Side-chain changes in a nanobody designed against an antibiotic biosynthesis monooxygenase

The target, an antibiotic biosynthesis monooxygenase from Pseudomonadota, possibly one domain of it: MSQPTTRRSIYRIDRFNVPAKALAAFMERLHLTQRLLDKLPGCRQNLVLTQPDLAGEYNVMTVVEWSHESHFAAAKAVMQARYAQERFDPAAFMQQLGVQADLGTYRHV

The starting nanobody (VHH): DVQLVESGGGLVQAGGSLRLSCAASGFTFSKYNMYWGRQAPGKGREWVSGIFAIGGNTAYASSVKGRFTISRDNAKNTLYLQMNNLKPEDTALYYCARADFDFYDQLKYWGQGTQVTVSS

Computed backbone of the complex, before any changes:
């Protein structure tokens, strides 16, 4: 009797309102972070997107697919440890730059 | 529920000192980076100081470095801000905040704040 073995992806879909004066600094760190995530186990998709029409509030978006909740959880732990080692504080960074974020975790229906 | 309750604010003369406290409940306090922010009348929120959960490293805004000291007592689930050599420009509503551990961290949980007023 075969078992259901389907693993369900976890999608992190994050939207950012990045002030014009902060955009270069924010994008530099964002690219560093996204490159590190791209190398971690279970990272399937890794998109960095912009909204050309700024009628809405958010001008930068990232989409990262993790193949399983365990990979997503492990990625958070790895990055937490790396940030502590680098003495990088992401919340302080975003606050200092005036970046607002909508961080979301989604699953397939 | 995450709850953060600040206290210790008040009216103080320039050059004076105050110690703010933030009582935390509803989460495992020792696992989270914690922050102090402030908001002066008519201005946006300003980050003041942060303290890491892991390793206990601290960071300060340039406007307060050398004058303010952030600390935490994990046994009491309490965050502190020692403010020395206070200046009128330090007048603000001070609030503590918690971030979630995440790739891009956003301060989502705040207290109602405690008012600090520095008279010249």
């Amino acid at each position: 009797m075969s078992q259901p073995t389907t693993r369900r992806s976890i999608y992190r879909i994050d939207r950012f309102n990045v002030p014009a004066k902060a955009l270069a600094a924010f994008m530099e760190r964002l690219h560093l972070t996204q490159r590190l995530l791209d190398k971690l186990p279970g990272c399937r998709q890794n998109l960095v997107l912009t909204q050309p029409d700024l009628a809405g509030e958010y001008n930068v978006m990232t989409v990262v697919e993790w193949s399983h909740e365990s990979h997503f959880a492990a990625a958070k732990a790895v990055m937490q440890a790396r940030y502590a080692q680098e003495r990088f504080d992401p919340a302080a960074f975003m606050q200092q730059l005036g970046v607002q974020a909508d961080l979301g975790t989604y699953r397939h229906v | 529920d995450v709850q953060l309750v600040e206290s210790g604010g008040g009216l103080v003369q320039a050059g004076g000192s105050l110690r703010l406290s933030c009582a935390a409940s509803g989460f495992t306090f020792s696992k989270y980076n914690m922050y102090w922010g402030r908001q002066a009348p008519g201005k946006g929120r300003e980050w003041v100081s942060g303290i890491f959960a892991i390793g206990g490293n601290t960071a300060y805004a340039s406007s307060v470095k050398g004058r303010f000291t952030i600390s935490r007592d994990n046994a009491k689930n309490t965050l502190y801000l020692q403010m020395n050599n206070l200046k009128p420009e330090d007048t603000a509503l001070y609030y503590c905040a918690r971030a979630d551990f995440d790739f891009y961290d956003q301060l989502k949980y705040w207290g109602q704040g405690t008012q600090v007023t520095v008279s010249s």

The site was largely helical, with contributions from strands and a loop at target residues 87 to 89. From the binder's CDR3, Phe103 sat among target Leu37, Trp66 and Phe72, Tyr104 lay against target Phe16 and Leu30, and Asp102 paired with target Arg12. CDR1 and CDR2 met the loop and its flanks, while the framework reached target Ala92 and Gln95.

Numbering runs sequentially along each chain and follows no antibody scheme. All the structures here, and every gain, loss or tie, were computed rather than measured. Each trial made one change to the running best, initially the starting design.

Trial 1 made the change D105F in CDR3, where the aspartate had rested against target Pro90 and Ala91. The calculation disfavored it. Phenylalanine touched the same residues, but a backbone hydrogen bond between binder Arg45 and target Gln95 disappeared. The ring apparently added bulk without finding a new partner.

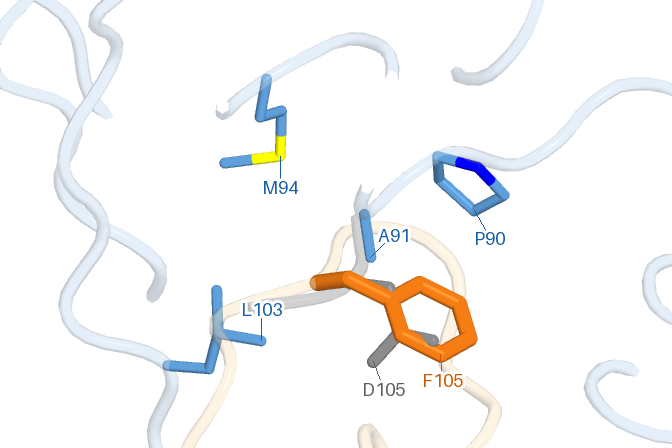
D105F beside target Pro90, Ala91 and Met94, with the old side chain in gray, the new one in orange and target residues in blue. Each close-up shows one of several predicted models, with close polar atoms joined by dashes; the text follows the consensus of the predictions, so the two can differ.

Trial 2 tested Y104A in CDR3. The tyrosine had lain against target Phe16, Leu30 and Thr33, hydrogen bonding to Gln34 and the Leu30 backbone. The variant was far inferior by the score and could not be placed reliably on the target. Alanine removes both ring and hydroxyl, so this trial alone could not say which mattered.

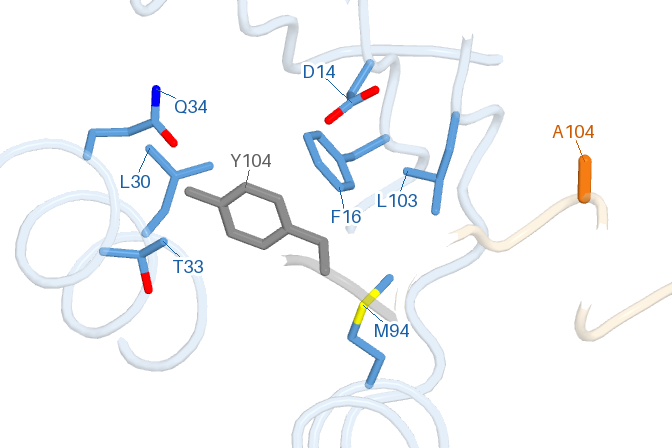
Y104A, overlaid on the earlier design's pose, with target Phe16, Leu30, Thr33 and Gln34.

In trial 3, Y104L put leucine where that tyrosine met target Phe16, Leu30 and Thr33. It was strongly disfavored by the calculation, and the binder's position was uncertain. Hydrophobic character alone seemed insufficient here, perhaps because leucine lacks the reach and flat face of a ring.

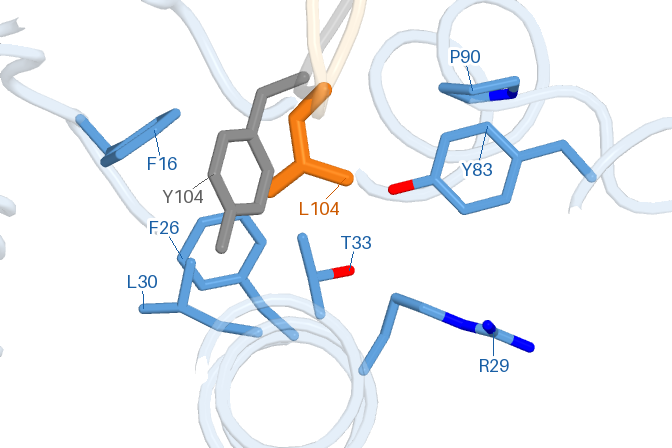
Y104L with target Phe16, Phe26, Leu30 and Thr33.

Trial 4 changed the neighboring CDR3 residue with F103Q. The phenylalanine had been surrounded by target Leu37, Trp66, Phe72, Ala75, Lys76 and Met79, with a backbone hydrogen bond to target Tyr83. By the score, glutamine was much inferior. No dependable complex emerged, plausibly because a polar amide gives up water for little return in such a nonpolar pocket.

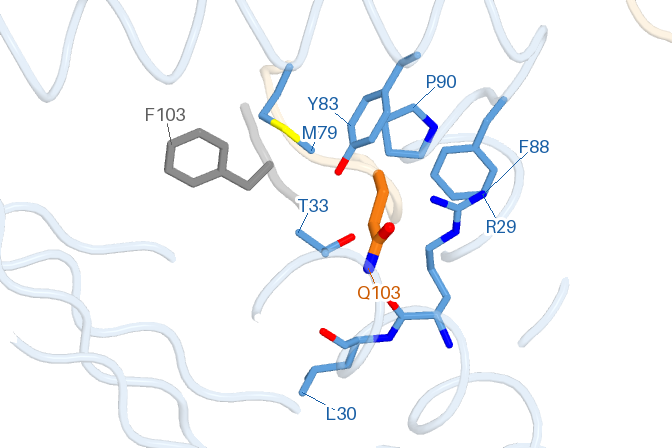
F103Q, overlaid on the earlier design's pose, with target Thr33, Met79 and Tyr83.

Trial 5, F103D, offered aspartate to the pocket where the ring had contacted target Leu37, Trp66 and Phe72. The calculation disfavored this heavily and gave no trustworthy arrangement of the chains. A short carboxylate would probably leave much of the pocket empty while paying the cost of burying a charge.

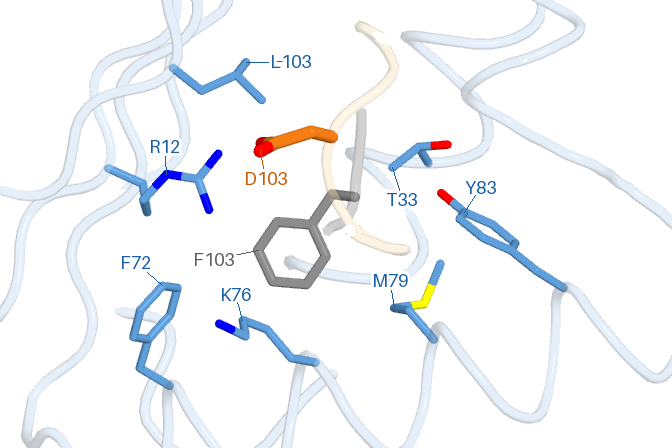
F103D, overlaid on the earlier design's pose, with target Phe72, Lys76, Met79 and Tyr83.

Trial 6, Y104F, removed the hydroxyl from the binder tyrosine that hydrogen bonded to target Gln34 and the Leu30 backbone. The result was about level by the score, and the running best stayed as it was. Phenylalanine kept target Phe16, Leu30 and Thr33 and added Phe26, Arg29 and Met94. Elsewhere, binder Arg45 lost target Gln95, and binder Ile54 lost target Gln80. The ring appeared to be the main requirement, with wider packing perhaps offsetting the missing hydrogen bonds.

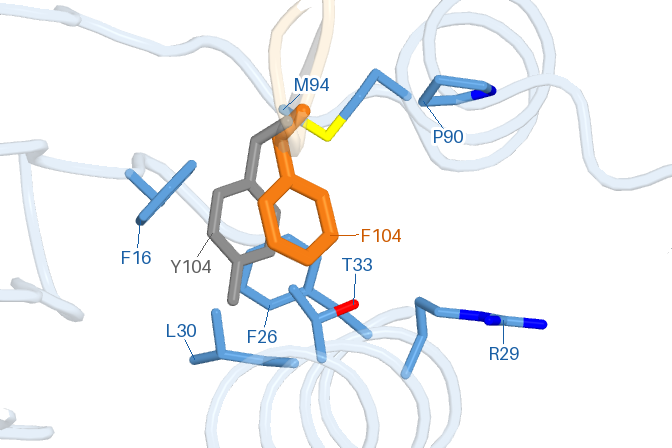
Y104F with target Phe16, Phe26, Arg29, Leu30, Thr33 and Met94.

Trial 7 introduced Y104I, replacing the ring that lay on target Phe16, Leu30 and Thr33. Isoleucine proved far inferior by the score, with no reliable placement from which to read contacts. As with leucine, a branched aliphatic group seemed unable to stand in for an aromatic one.

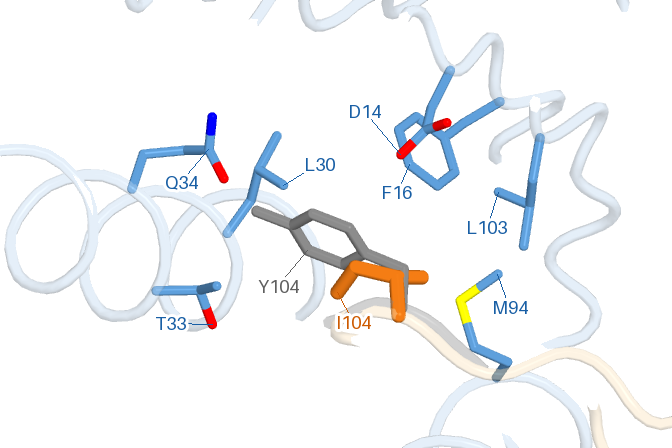
Y104I with target Phe16, Leu30, Thr33 and Gln34.

Trial 8 moved to CDR2 with F52V. The phenylalanine had covered target Ala84 and the loop residues Arg87, Phe88 and Asp89. This change was sharply disfavored by the calculation, which left the binding geometry unresolved. Valine is short and branches close to the backbone, so it may have failed to reach the loop.

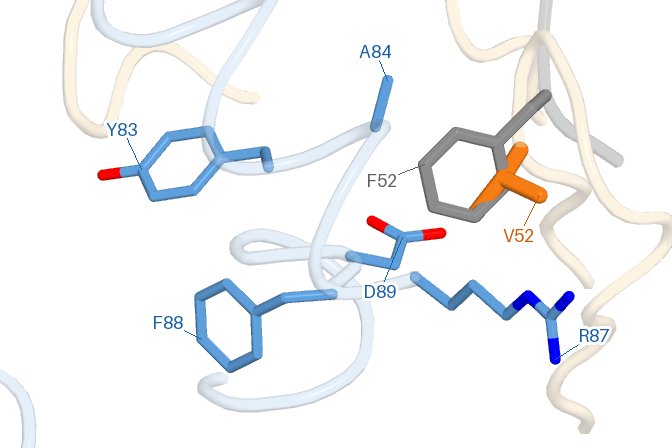
F52V with target Ala84, Arg87, Phe88 and Asp89.

In trial 9, F103E substituted glutamate for the binder ring enclosed by target Leu37, Trp66, Phe72 and their neighbors. The score showed it to be greatly inferior, and the modelled complex was too uncertain to interpret. Although longer than aspartate, glutamate presumably posed the same problem of a charge in hydrophobic surroundings.

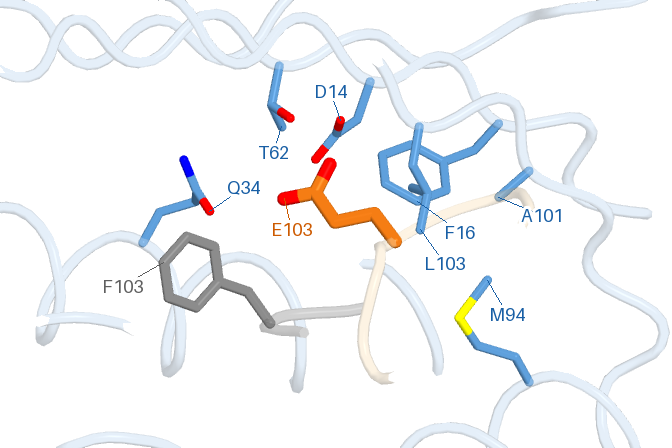
F103E, overlaid on the earlier design's pose, with target Asp14, Phe16, Gln34 and Met94.

Trial 10 tested F52M, at the CDR2 ring that spanned target Ala84, Arg87, Phe88 and Asp89. The calculation favored it, and it became the running best. Methionine kept the loop contacts but not Ala84, while the links from binder Arg45 to target Gln95 and from binder Ile54 to target Gln80 lapsed. These losses do not explain the gain, though a long, flexible side chain may follow the loop more comfortably than a rigid ring.

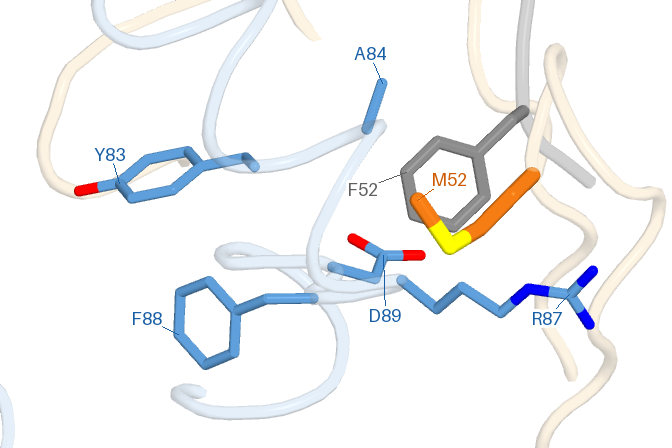
F52M with target Ala84, Arg87, Phe88 and Asp89.

Trial 11, on the design now carrying Met52, made the change D102P at the CDR3 aspartate that formed a salt bridge with target Arg12. Proline was far inferior by the score, and no convincing pose resulted. It both removes the charge and restricts the backbone just before binder Phe103 and Tyr104, and either effect could have been responsible.

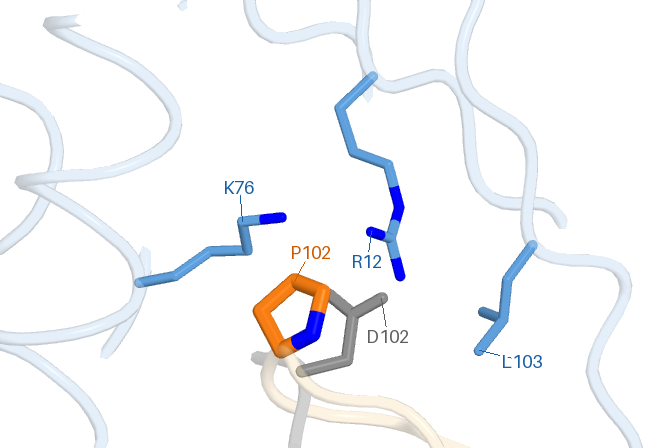
D102P with target Arg12, Lys76 and Leu103.

Trial 12 was F103L, at the ring touching target Leu37, Trp66, Phe72, Ala75, Lys76 and Met79. Leucine was disfavored by the calculation. It retained target Leu37, Lys76 and Met79 and the backbone hydrogen bond to Tyr83, but missed Trp66, Phe72 and Ala75. Binder Leu107 gained a contact with target Gln95. A smaller hydrophobe seemed to suit the pocket better than polar residues had, while falling short of its aromatic wall.

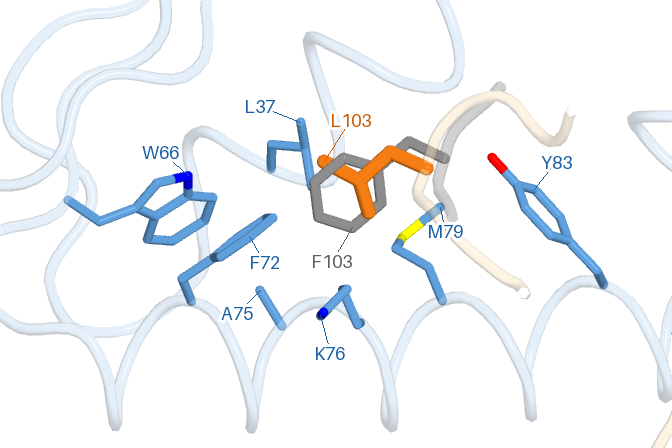
F103L with target Leu37, Trp66, Phe72, Lys76 and Met79.

Trial 13 placed N33K in CDR1, where the asparagine had only grazed target Asp89. By the score, the variant was much inferior. Lysine formed a salt bridge with that aspartate, but binder Met52 lost its contacts with target Arg87, Phe88 and Asp89. The new charge pair may have displaced packing that was worth more.

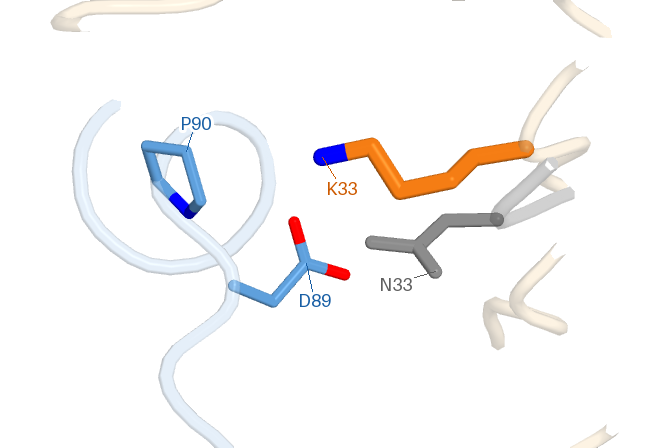
N33K with target Asp89 and Pro90.

Trial 14, D105G, removed the CDR3 side chain that rested on target Pro90 and Ala91. It was superior by the score and was carried forward alongside Met52. Glycine made only faint contact with target Pro90, Ala91 and Met94, so added packing was not the explanation. Since phenylalanine had been disfavored here, the position may prefer minimal bulk, although shedding a charge or freeing the backbone could also have helped.

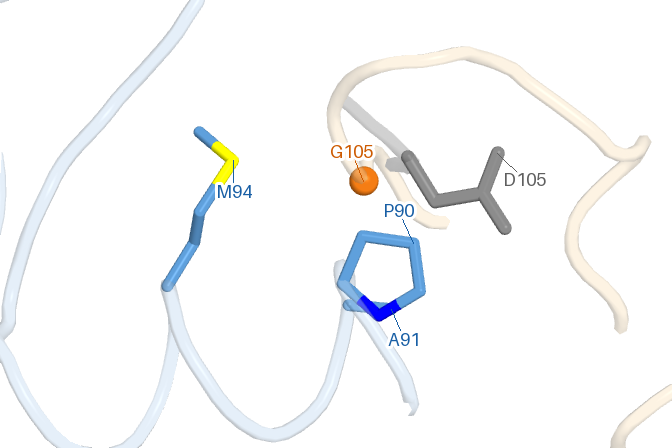
D105G with target Pro90, Ala91 and Met94.

Trial 15 tested Y35F in CDR1. In the running best, this tyrosine lay against target Asp89 and Ala91 and hydrogen bonded to the aspartate. The calculation strongly disfavored the change and could not settle on a placement for the binder. Only the hydroxyl had been removed, which suggests that its bond to the target loop was important.

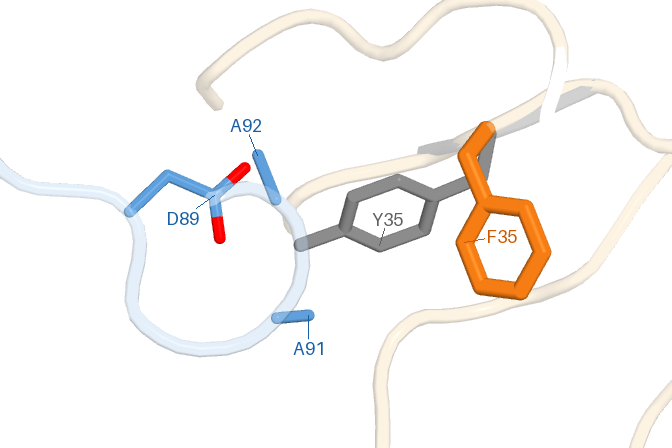
Y35F, overlaid on the earlier design's pose, with target Asp89, Ala91 and Ala92.

In trial 16, L107K replaced a CDR3 leucine that by then just brushed target Ala91. Lysine came out far inferior by the score. It made no consistent target contact, and packing was lost between binder Trp47 and target Gln96, binder Asp102 and target Leu103, and binder Phe103 and target Trp66. Such scattered losses suggest that the leucine helped hold CDR3 in shape.

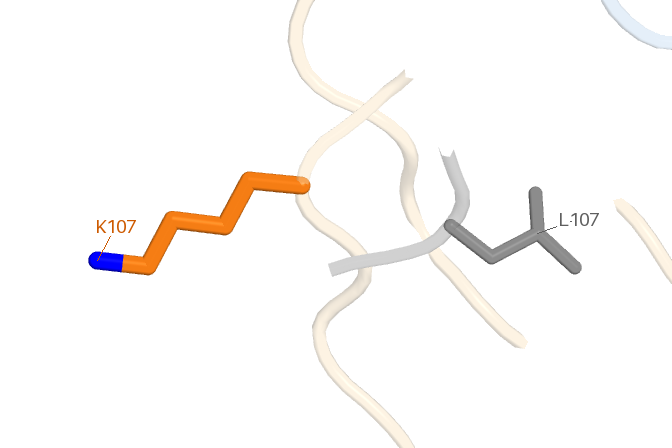
L107K, with the old binder overlaid on the new pose and no target residue near enough to draw.

Trial 17 made the change F101P in CDR3, where the ring now lay along target Lys76, Met79, Gln80 and Tyr83. Proline was favored by the calculation and joined Met52 and Gly105 in the running best. It touched only target Gln80. Binder Asp102 gained a backbone hydrogen bond to that glutamine but lost contact with target Leu103, and binder Tyr104 lost its bond to the target Leu30 backbone. Proline may have stiffened CDR3 in a useful conformation, outweighing the reduced packing.

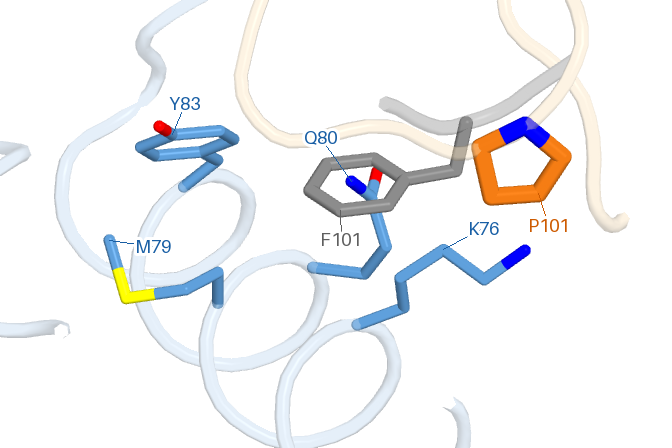
F101P with target Lys76, Met79, Gln80 and Tyr83.

Trial 18 tested Y104E. The tyrosine at this stage contacted target Phe16, Leu30, Thr33, Met94 and Leu103 and hydrogen bonded to Gln34. The calculation disfavored glutamate by a wide margin. It touched target Pro90 and took over the salt bridge to target Arg12, while binder Asp102 switched to target Lys76. Binder Pro101 and Asp102 both lost target Gln80. Binder Asn57 gained a hydrogen bond to the target Arg87 backbone, and binder Phe103 reached target Leu103, but these additions apparently could not repay the lost aromatic packing.

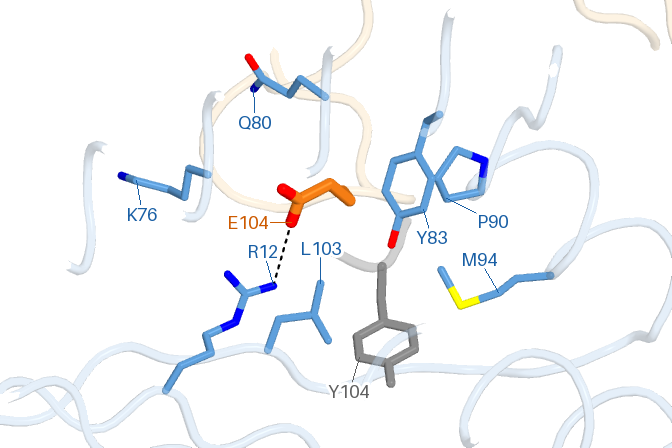
Y104E with target Arg12, Lys76, Gln80 and Pro90.

Trial 19, Q106L, replaced a CDR3 glutamine that hydrogen bonded to the backbone of target Ala101 and leaned on target Leu103. It was neither clearly favored nor disfavored, so glutamine stayed. Leucine kept the packing without the hydrogen bond, suggesting that the bond contributed little or that a more hydrophobic contact made up for it.

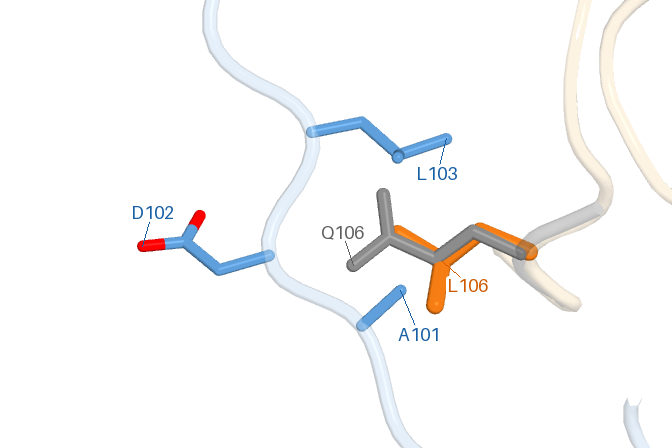
Q106L with target Ala101, Asp102 and Leu103.

The best design overall came from trial 17 and carried F52M, D105G and F101P. It was far superior to the start by the score, and its interface was predicted with confidence.

Its sequence: DVQLVESGGGLVQAGGSLRLSCAASGFTFSKYNMYWGRQAPGKGREWVSGIMAIGGNTAYASSVKGRFTISRDNAKNTLYLQMNNLKPEDTALYYCARADPDFYGQLKYWGQGTQVTVSS

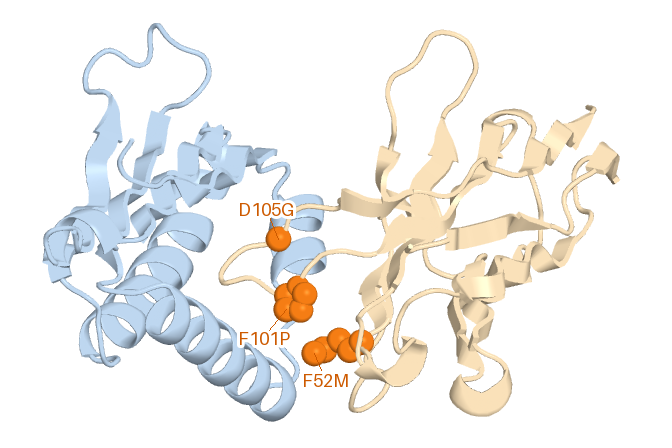
The final complex, with the target in pale blue, the binder in pale orange and the changes F52M, F101P and D105G as orange spheres.

Against this target, the predictions favor adjacent aromatic residues in CDR3. Binder position 103 did best as phenylalanine, reaching target Trp66 and Phe72, and position 104 as tyrosine or phenylalanine against target Phe16, Leu30 and Thr33. Around them, the predictions favor proline at binder position 101, aspartate at 102 facing target Arg12, glycine at 105 and leucine at 107, with either glutamine or leucine at 106. At the target loop, they favor methionine at binder position 52 and a tyrosine at 35 whose hydroxyl can meet target Asp89.

The calculations argue against polar or smaller residues at binder position 103, nonaromatic ones at 104, valine at 52, proline at 102, a bulky ring at 105 and lysine at 33 or 107. Added contacts were a poor guide, since new salt bridges appeared in strongly disfavored variants and each retained side chain touched less of the target than the one it replaced. What the predictions favor is a binder that keeps both aromatic rings seated and the target loop covered, with neighboring residues that let CDR3 fit the site.